The nanobody covered a mostly helical face of an ESX-1 secretion-associated protein from Segniliparus, where small and aliphatic side chains lay among polar and acidic ones, with a short loop at one edge.

Target sequence: MQPAEVRRIGSELQGDGNQVGRIETDVITAGNLLVSALSGTPAASSAQGFATGTAQLGESMNKYHDYLVAFGQSLISAAASYEKIDEHHGRAFASVENKIDQADAPFRGFQG

Starting nanobody: EVQLVESGGGLVQAGGSLRLSCVASGITLSNRILAWYRQPPGNERDWVATIARGATAYADSVKGRFTVSRDNAKNTLYLQMNSLEPEDTATYYCWDQFTGIWGQGTLVTVSS

Modelled complex:
């Protein structure tokens, strides 16, 4: 196991979760502006329906944000625990780490 | 039955401040996407501000002067309005964007 790589992936998932939050805000705001723009027209109820639908989607996005942040933190905590164990078993973990580095290269390309 | 009840409106001099409240019954406001709109006399509803779980957004005309917030323990949405201008005169409505339910409105009159 490579604690530094696990920590890096955990941090990336937290960042991805925060991006989900920013996208949610933008879509919700677009819905709010549409309600104003179409107020007093025959399309007013459709604008409100769209804004309501994006708010209902936003609830699912909140759950996904929470999942990504929580899982990212769990990975960071796991990395810290392995680093503590690694201090006691340094040679054994170094040998396993070399094998994981070779397997991890394709994953890094997928991420990037 | 879901209801949103606004209060705190009234007459205020330009440059003054008011805080509006929106108390919900029949729903829990925590983590909801909630908005304030206003309808100036003889005009259509304009979006003012939105609070989502992790973010707030404001119309350009109120940025820096108005603050939306939520007190989950009191099941209440707030709009703090500072540096009020005569063009802020309107009936202010809270909106639960998730259900599409509006409050009845509270009138704010800003005198010069």
């Amino acid at each position: 196991m490579q604690p530094a790589e696990v920590r890096r992936i955990g941090s990336e998932l937290q960042g991805d979760g925060n991006q989900v939050g920013r996208i949610e805000t933008d879509v919700i705001t677009a819905g709010n502006l549409l309600v104003s723009a179409l107020s007093g027209t025959p399309a007013a109820s459709s604008a409100q329906g769209f804004a309501t639908g994006t708010a209902q989607l936003g609830e699912s996005m909140n759950k996904y944000h929470d999942y990504l942040v929580a899982f990212g933190q769990s990975l960071i905590s796991a990395a810290a625990s392995y680093e503590k164990i690694d201090e006691h078993h340094g040679r054994a973990f170094a040998s396993v780490e070399n094998k994981i580095d070779q397997a991890d290269a394709p994953f890094r390309g997928f991420q990037g | 039955e879901v209801q949103l009840v606004e209060s705190g409106g009234g007459l205020v001099q330009a440059g003054g401040s008011l805080r509006l409240s929106c108390v919900a019954s029949g729903i829990t406001l925590s983590n909801r996407i909630l908005a304030w709109y206003r309808q100036p006399p003889g005009n259509e509803r304009d979006w003012v501000a939105t609070i989502a779980r992790g973010a707030t957004a404001y119309a350009d005309s109120v940025k820096g002067r108005f603050t939306v917030s939520r007190d989950n323990a009191k099941n209440t949405l707030y709009l703090q309005m500072n540096s009020l201008e005569p063009e802020d005169t309107a009936t202010y409505y809270c909106w639960d964007q998730f259900t599409g339910i509006w409050g009845q409105g509270t009138l704010v009159t800003v005198s010069s």

Numbering runs sequentially along each chain, not by an antibody scheme. All structures and binding effects here were computed, not measured.

At the start, the binder's framework met target N32, V35, Q48 and the S39–G40 loop. CDR3 lay along target A51 to E59, while CDR2 reached N32 and the patch around N62 and D66.

## Trial 1: F98N

F98N in CDR3 was predicted to be neutral. The phenylalanine had packed against target Q56 and E59. Asparagine traded that packing for a hydrogen bond to E59 and kept the backbone bond to Q56, while binder R53 lost its bond to target H65. The starting sequence remained the working design.

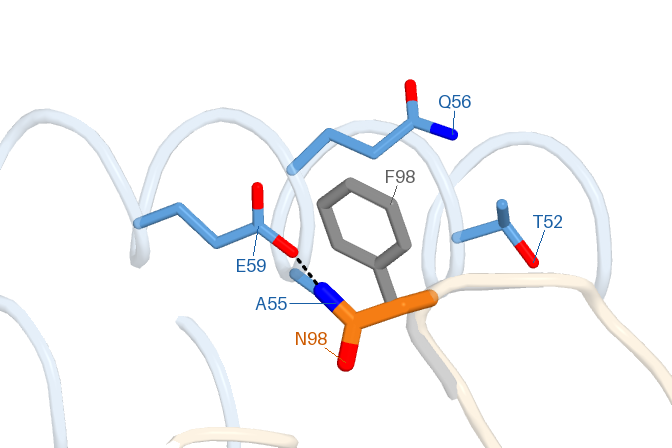
F98N near target A55, Q56 and E59, with the old side chain gray, the new one orange and target residues blue. Each close-up shows one of several predicted models, with close polar atoms joined by dashes; only those that persist from model to model count as bonds in the text.

## Trial 2: N31M and T50G

Together, N31M in CDR1 and T50G in CDR2 were expected to reduce affinity sharply. Binder N31 had only grazed target N62, whereas T50 had hydrogen-bonded to target N32, which a glycine has no side chain to do. That loss may have mattered, but the variant could not be placed reliably and neither replacement was isolated. Both were dropped.

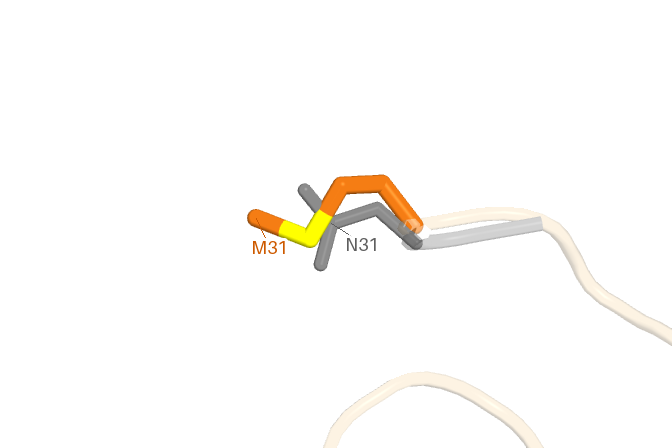
N31M, overlaid on the earlier pose, with no target residue close enough to draw.

## Trial 3: R53W

The CDR2 replacement R53W was predicted to be highly damaging and was discarded. Arginine had rested against target N62, hydrogen-bonded to H65 and formed a salt bridge with D66. The variant had no dependable binding mode, plausibly because a rigid, uncharged ring could not supply that charge pairing.

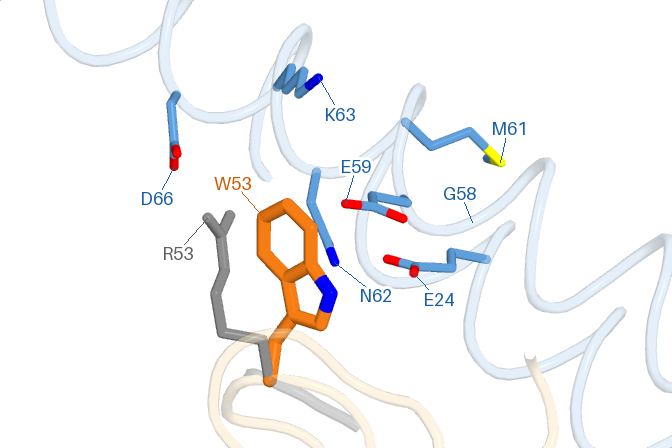
R53W, overlaid on the earlier pose, near target E59, N62 and D66.

## Trial 4: A35Q

A steep reduction in affinity was expected from A35Q in CDR1, which was not kept. The binder's alanine had made only faint contact with target N32, and the variant's placement was uncertain. Glutamine may have been too large, since neighbouring binder side chains already surrounded N32.

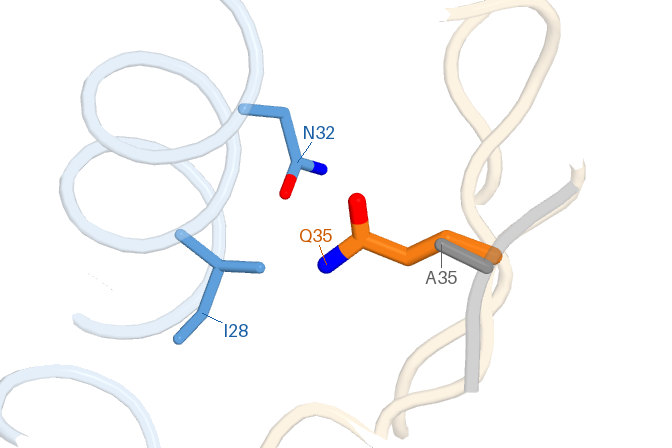
A35Q beside target I28 and N32.

## Trial 5: A55F

A55F in the binder's CDR2 was predicted to be advantageous. Alanine had scarcely reached target T25, but phenylalanine packed against both T25 and I28. Covering those methyl-bearing side chains probably outweighed the lost contact between binder W47 and target T29. This variant became the working design.

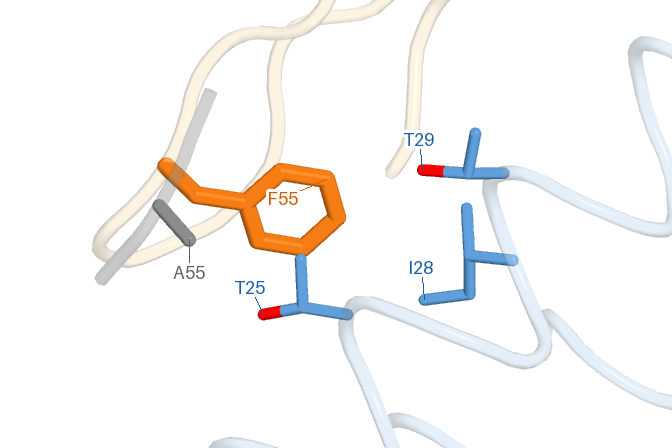
A55F against target T25, I28 and T29.

## Trial 6: R53I

R53I was predicted to be strongly deleterious. In the working design, the binder's arginine bonded to the backbone of target N62 and paired with D66. Isoleucine's side chain could do neither, which may explain why no convincing complex emerged. Arginine stayed.

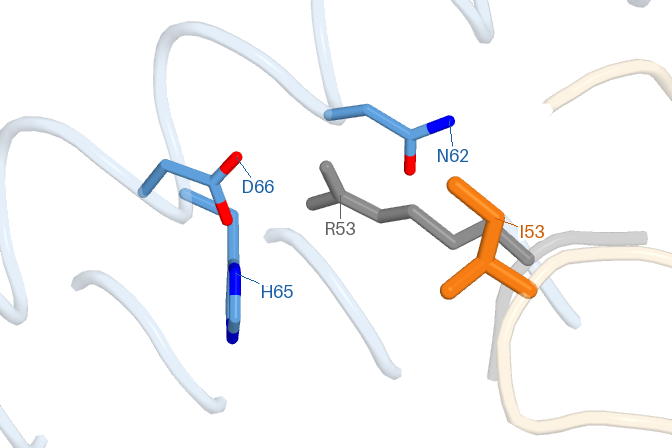
R53I, overlaid on the earlier pose, near target N62, H65 and D66.

## Trial 7: F98Y

The models predicted F98Y to be tolerated, with no clear gain. Tyrosine kept the packing and backbone bond at target Q56 but no longer lay against E59, while binder W47 regained target T29. The hydroxyl found no partner on the target, and the working design was unchanged.

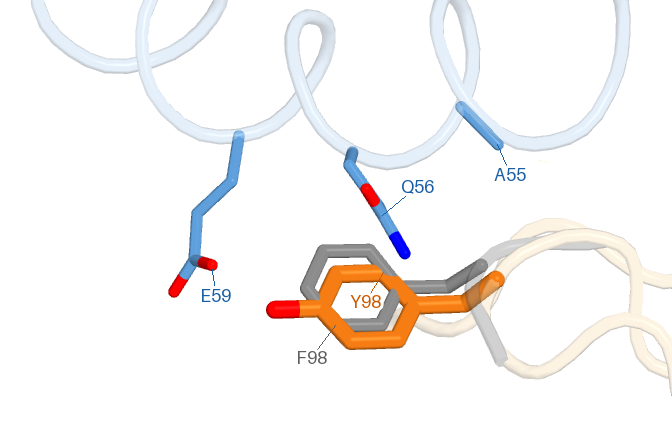
F98Y beside target A55, Q56 and E59.

## Trial 8: R53A

R53A was expected to reduce affinity greatly and was rejected. Alanine hardly touched target N62, and both the hydrogen bond there and the D66 salt bridge disappeared. New packing elsewhere, including binder I33 against target G58, did not compensate. Because a small residue also fared badly, the trouble at this position seemed to be the missing arginine more than crowding.

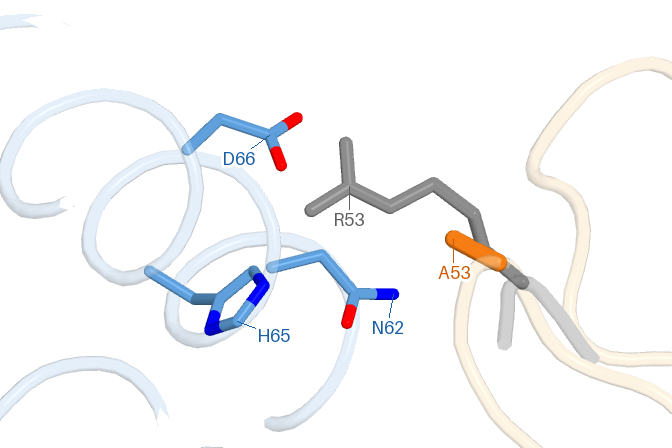
R53A near target N62, H65 and D66.

## Trial 9: T50Q and F98G

The pair T50Q and F98G was predicted to be neutral. Glutamine kept threonine's bond to target N32, added bonds to T29 and the T25 backbone, and packed against I28 and T29. Glycine retained only the backbone bond to target Q56. Binder I33 gained contact with target G58 and E59, but binder F55 lost T25 and I28. Gains and losses may have cancelled, and neither replacement was carried forward.

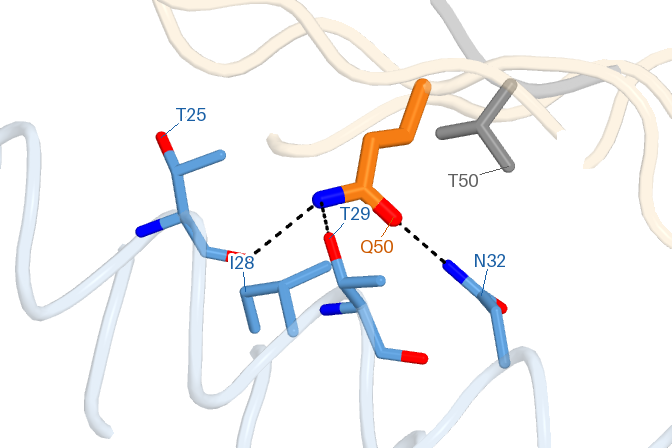
T50Q among target T25, I28, T29 and N32.

## Trial 10: Q97P

In CDR3, Q97P was predicted to be tolerated, though it was not adopted. Proline gave up glutamine's hydrogen bonds to target N32 and the A51 backbone, yet preserved the packing on target A51 and A55 and the backbone bond to T52. Fitting against those alanines therefore appeared more important than the amide's bonds.

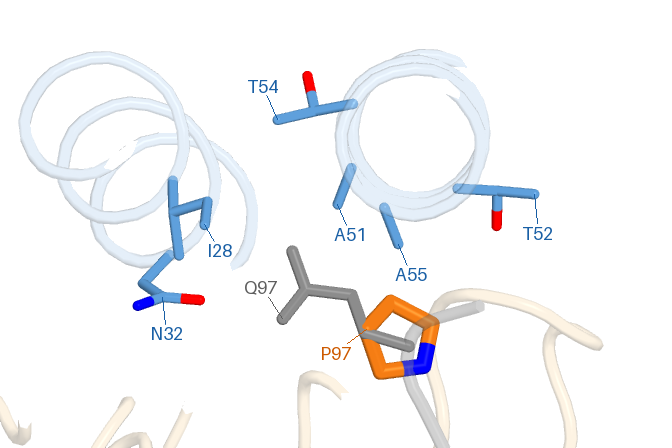
Q97P near target N32, A51, T52 and A55.

## Trial 11: R53H and Q97L

Combining R53H with Q97L was predicted to be severely damaging, and both were set aside. No trustworthy complex was obtained. Histidine, shorter and usually uncharged, was unlikely to maintain the salt bridge to target D66, and leucine lacked the amide that had bonded to target N32. Earlier trials made position 53 the likelier cause, although leucine was never tested alone.

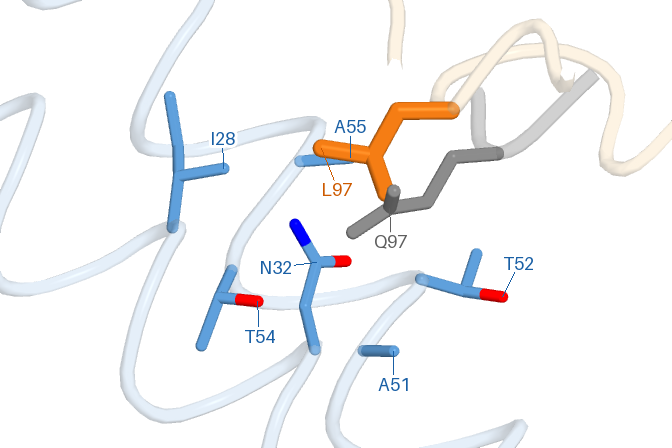
Q97L near target N32, A51, T52 and A55.

## Trial 12: A57E and F98L

A57E in CDR2 with F98L in CDR3 was expected to enhance affinity. Binder A57 had just brushed target T29, whereas glutamate packed against T25, with no salt bridge. Leucine lost the backbone bond to target Q56 but still covered Q56 and E59 and added target A55. Elsewhere, binder F55 reached target E24, Q97 bonded to target T54, and W47 recovered target T29. A closer overall fit seemed responsible, though the credit could not be divided. Both entered the working design.

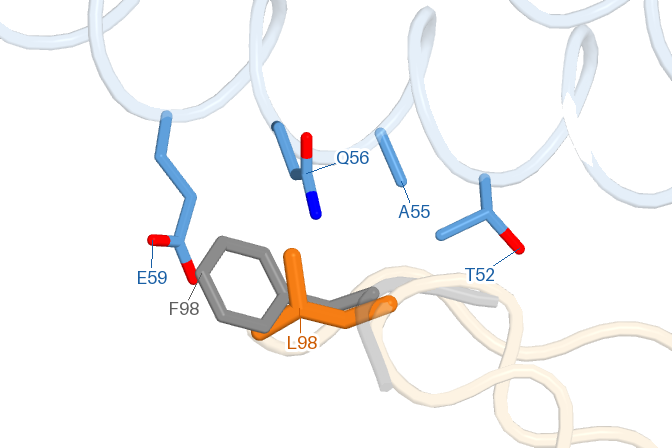
F98L against target A55, Q56 and E59.

## Trial 13: F55W

F55W was predicted to be deleterious, so phenylalanine stayed. Tryptophan lay against the same target residues, E24, T25 and I28. Binder L98 recovered its backbone bond to target Q56, but Q97 lost its packing on target A51 and its bond to T54. The larger ring may have shifted the nanobody without reaching anything new.

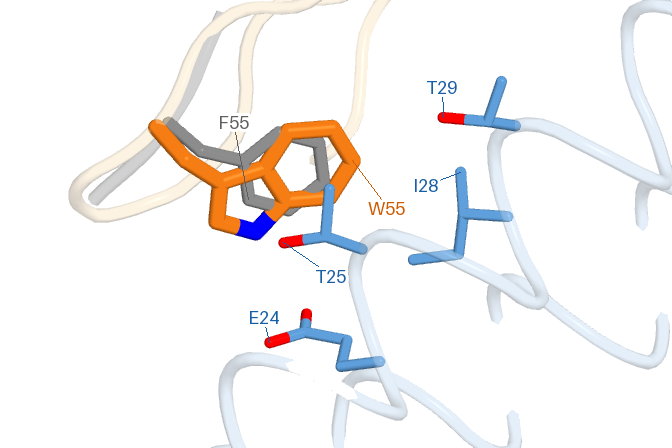
F55W against target E24, T25 and I28.

## Trial 14: I33W and R53Y

A large reduction in affinity was expected for I33W in CDR1 together with R53Y. Tryptophan kept isoleucine's packing on target I28 and A55, added G58 and bonded to the A55 backbone. Tyrosine still touched target N62 but offered D66 only a hydrogen bond in place of the salt bridge. Losing the charge was a plausible cause, with tryptophan's own effect unresolved. Neither was retained.

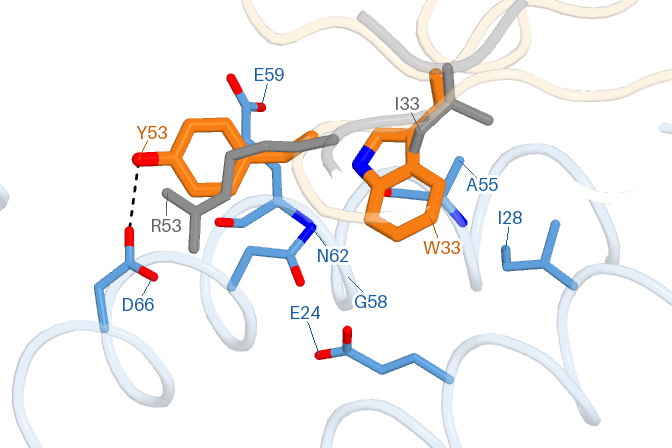
I33W and R53Y near target I28, A55, G58, N62 and D66.

## Trial 15: I33Y

I33Y was predicted to be beneficial. Tyrosine held isoleucine's contacts with target I28 and A55, extended over E24 and G58, and hydrogen-bonded to E24, N62 and the G58 backbone. Lacking a side chain, the target's glycine probably left room for a ring whose hydroxyl could reach the polar rim. Y33 joined the working design.

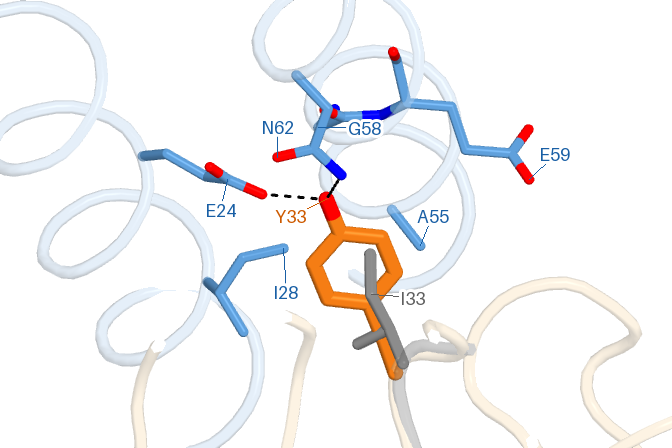
I33Y among target E24, I28, A55, G58 and N62.

## Trial 16: Y33I and F55A

Reverting the binder with Y33I and F55A was predicted to be very damaging. Isoleucine touched only target I28 and A55, without tyrosine's hydrogen bonds, and alanine again fell almost short of target T25. The loss agreed with each ring's earlier predicted benefit, and both rings were kept.

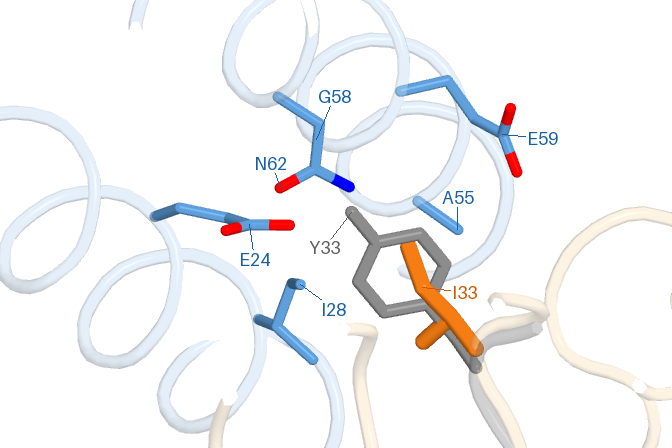
Y33I near target E24, I28, A55, G58 and N62.

## The final design

The best design came from trial 15 and carried I33Y, A55F, A57E and F98L. It was expected to bind far more strongly than the start, with a confidently modelled interface.

Final nanobody: EVQLVESGGGLVQAGGSLRLSCVASGITLSNRYLAWYRQPPGNERDWVATIARGFTEYADSVKGRFTVSRDNAKNTLYLQMNSLEPEDTATYYCWDQLTGIWGQGTLVTVSS

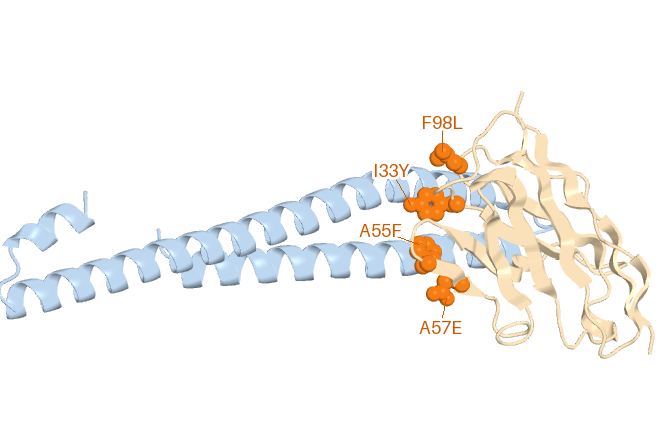
The final complex, with the target pale blue, the binder pale orange and side chains differing from the start as orange spheres.

The predictions favored arginine at binder position 53, facing target N62 and D66, since every variant without it fared much worse. They also favored aromatic cover around target I28: tyrosine at binder 33, where hydrogen-bond partners were close, and phenylalanine at 55. Binder Y37, W47, W95 and W102 held the target surface around N32, V35 and Q48 but were never varied.

Binder positions 97 and 98 were more permissive, with L98 favored in combination with E57. The models argued against removing the positive charge at binder 53, enlarging A35 to glutamine, growing F55 to tryptophan, or combining N31M with T50G.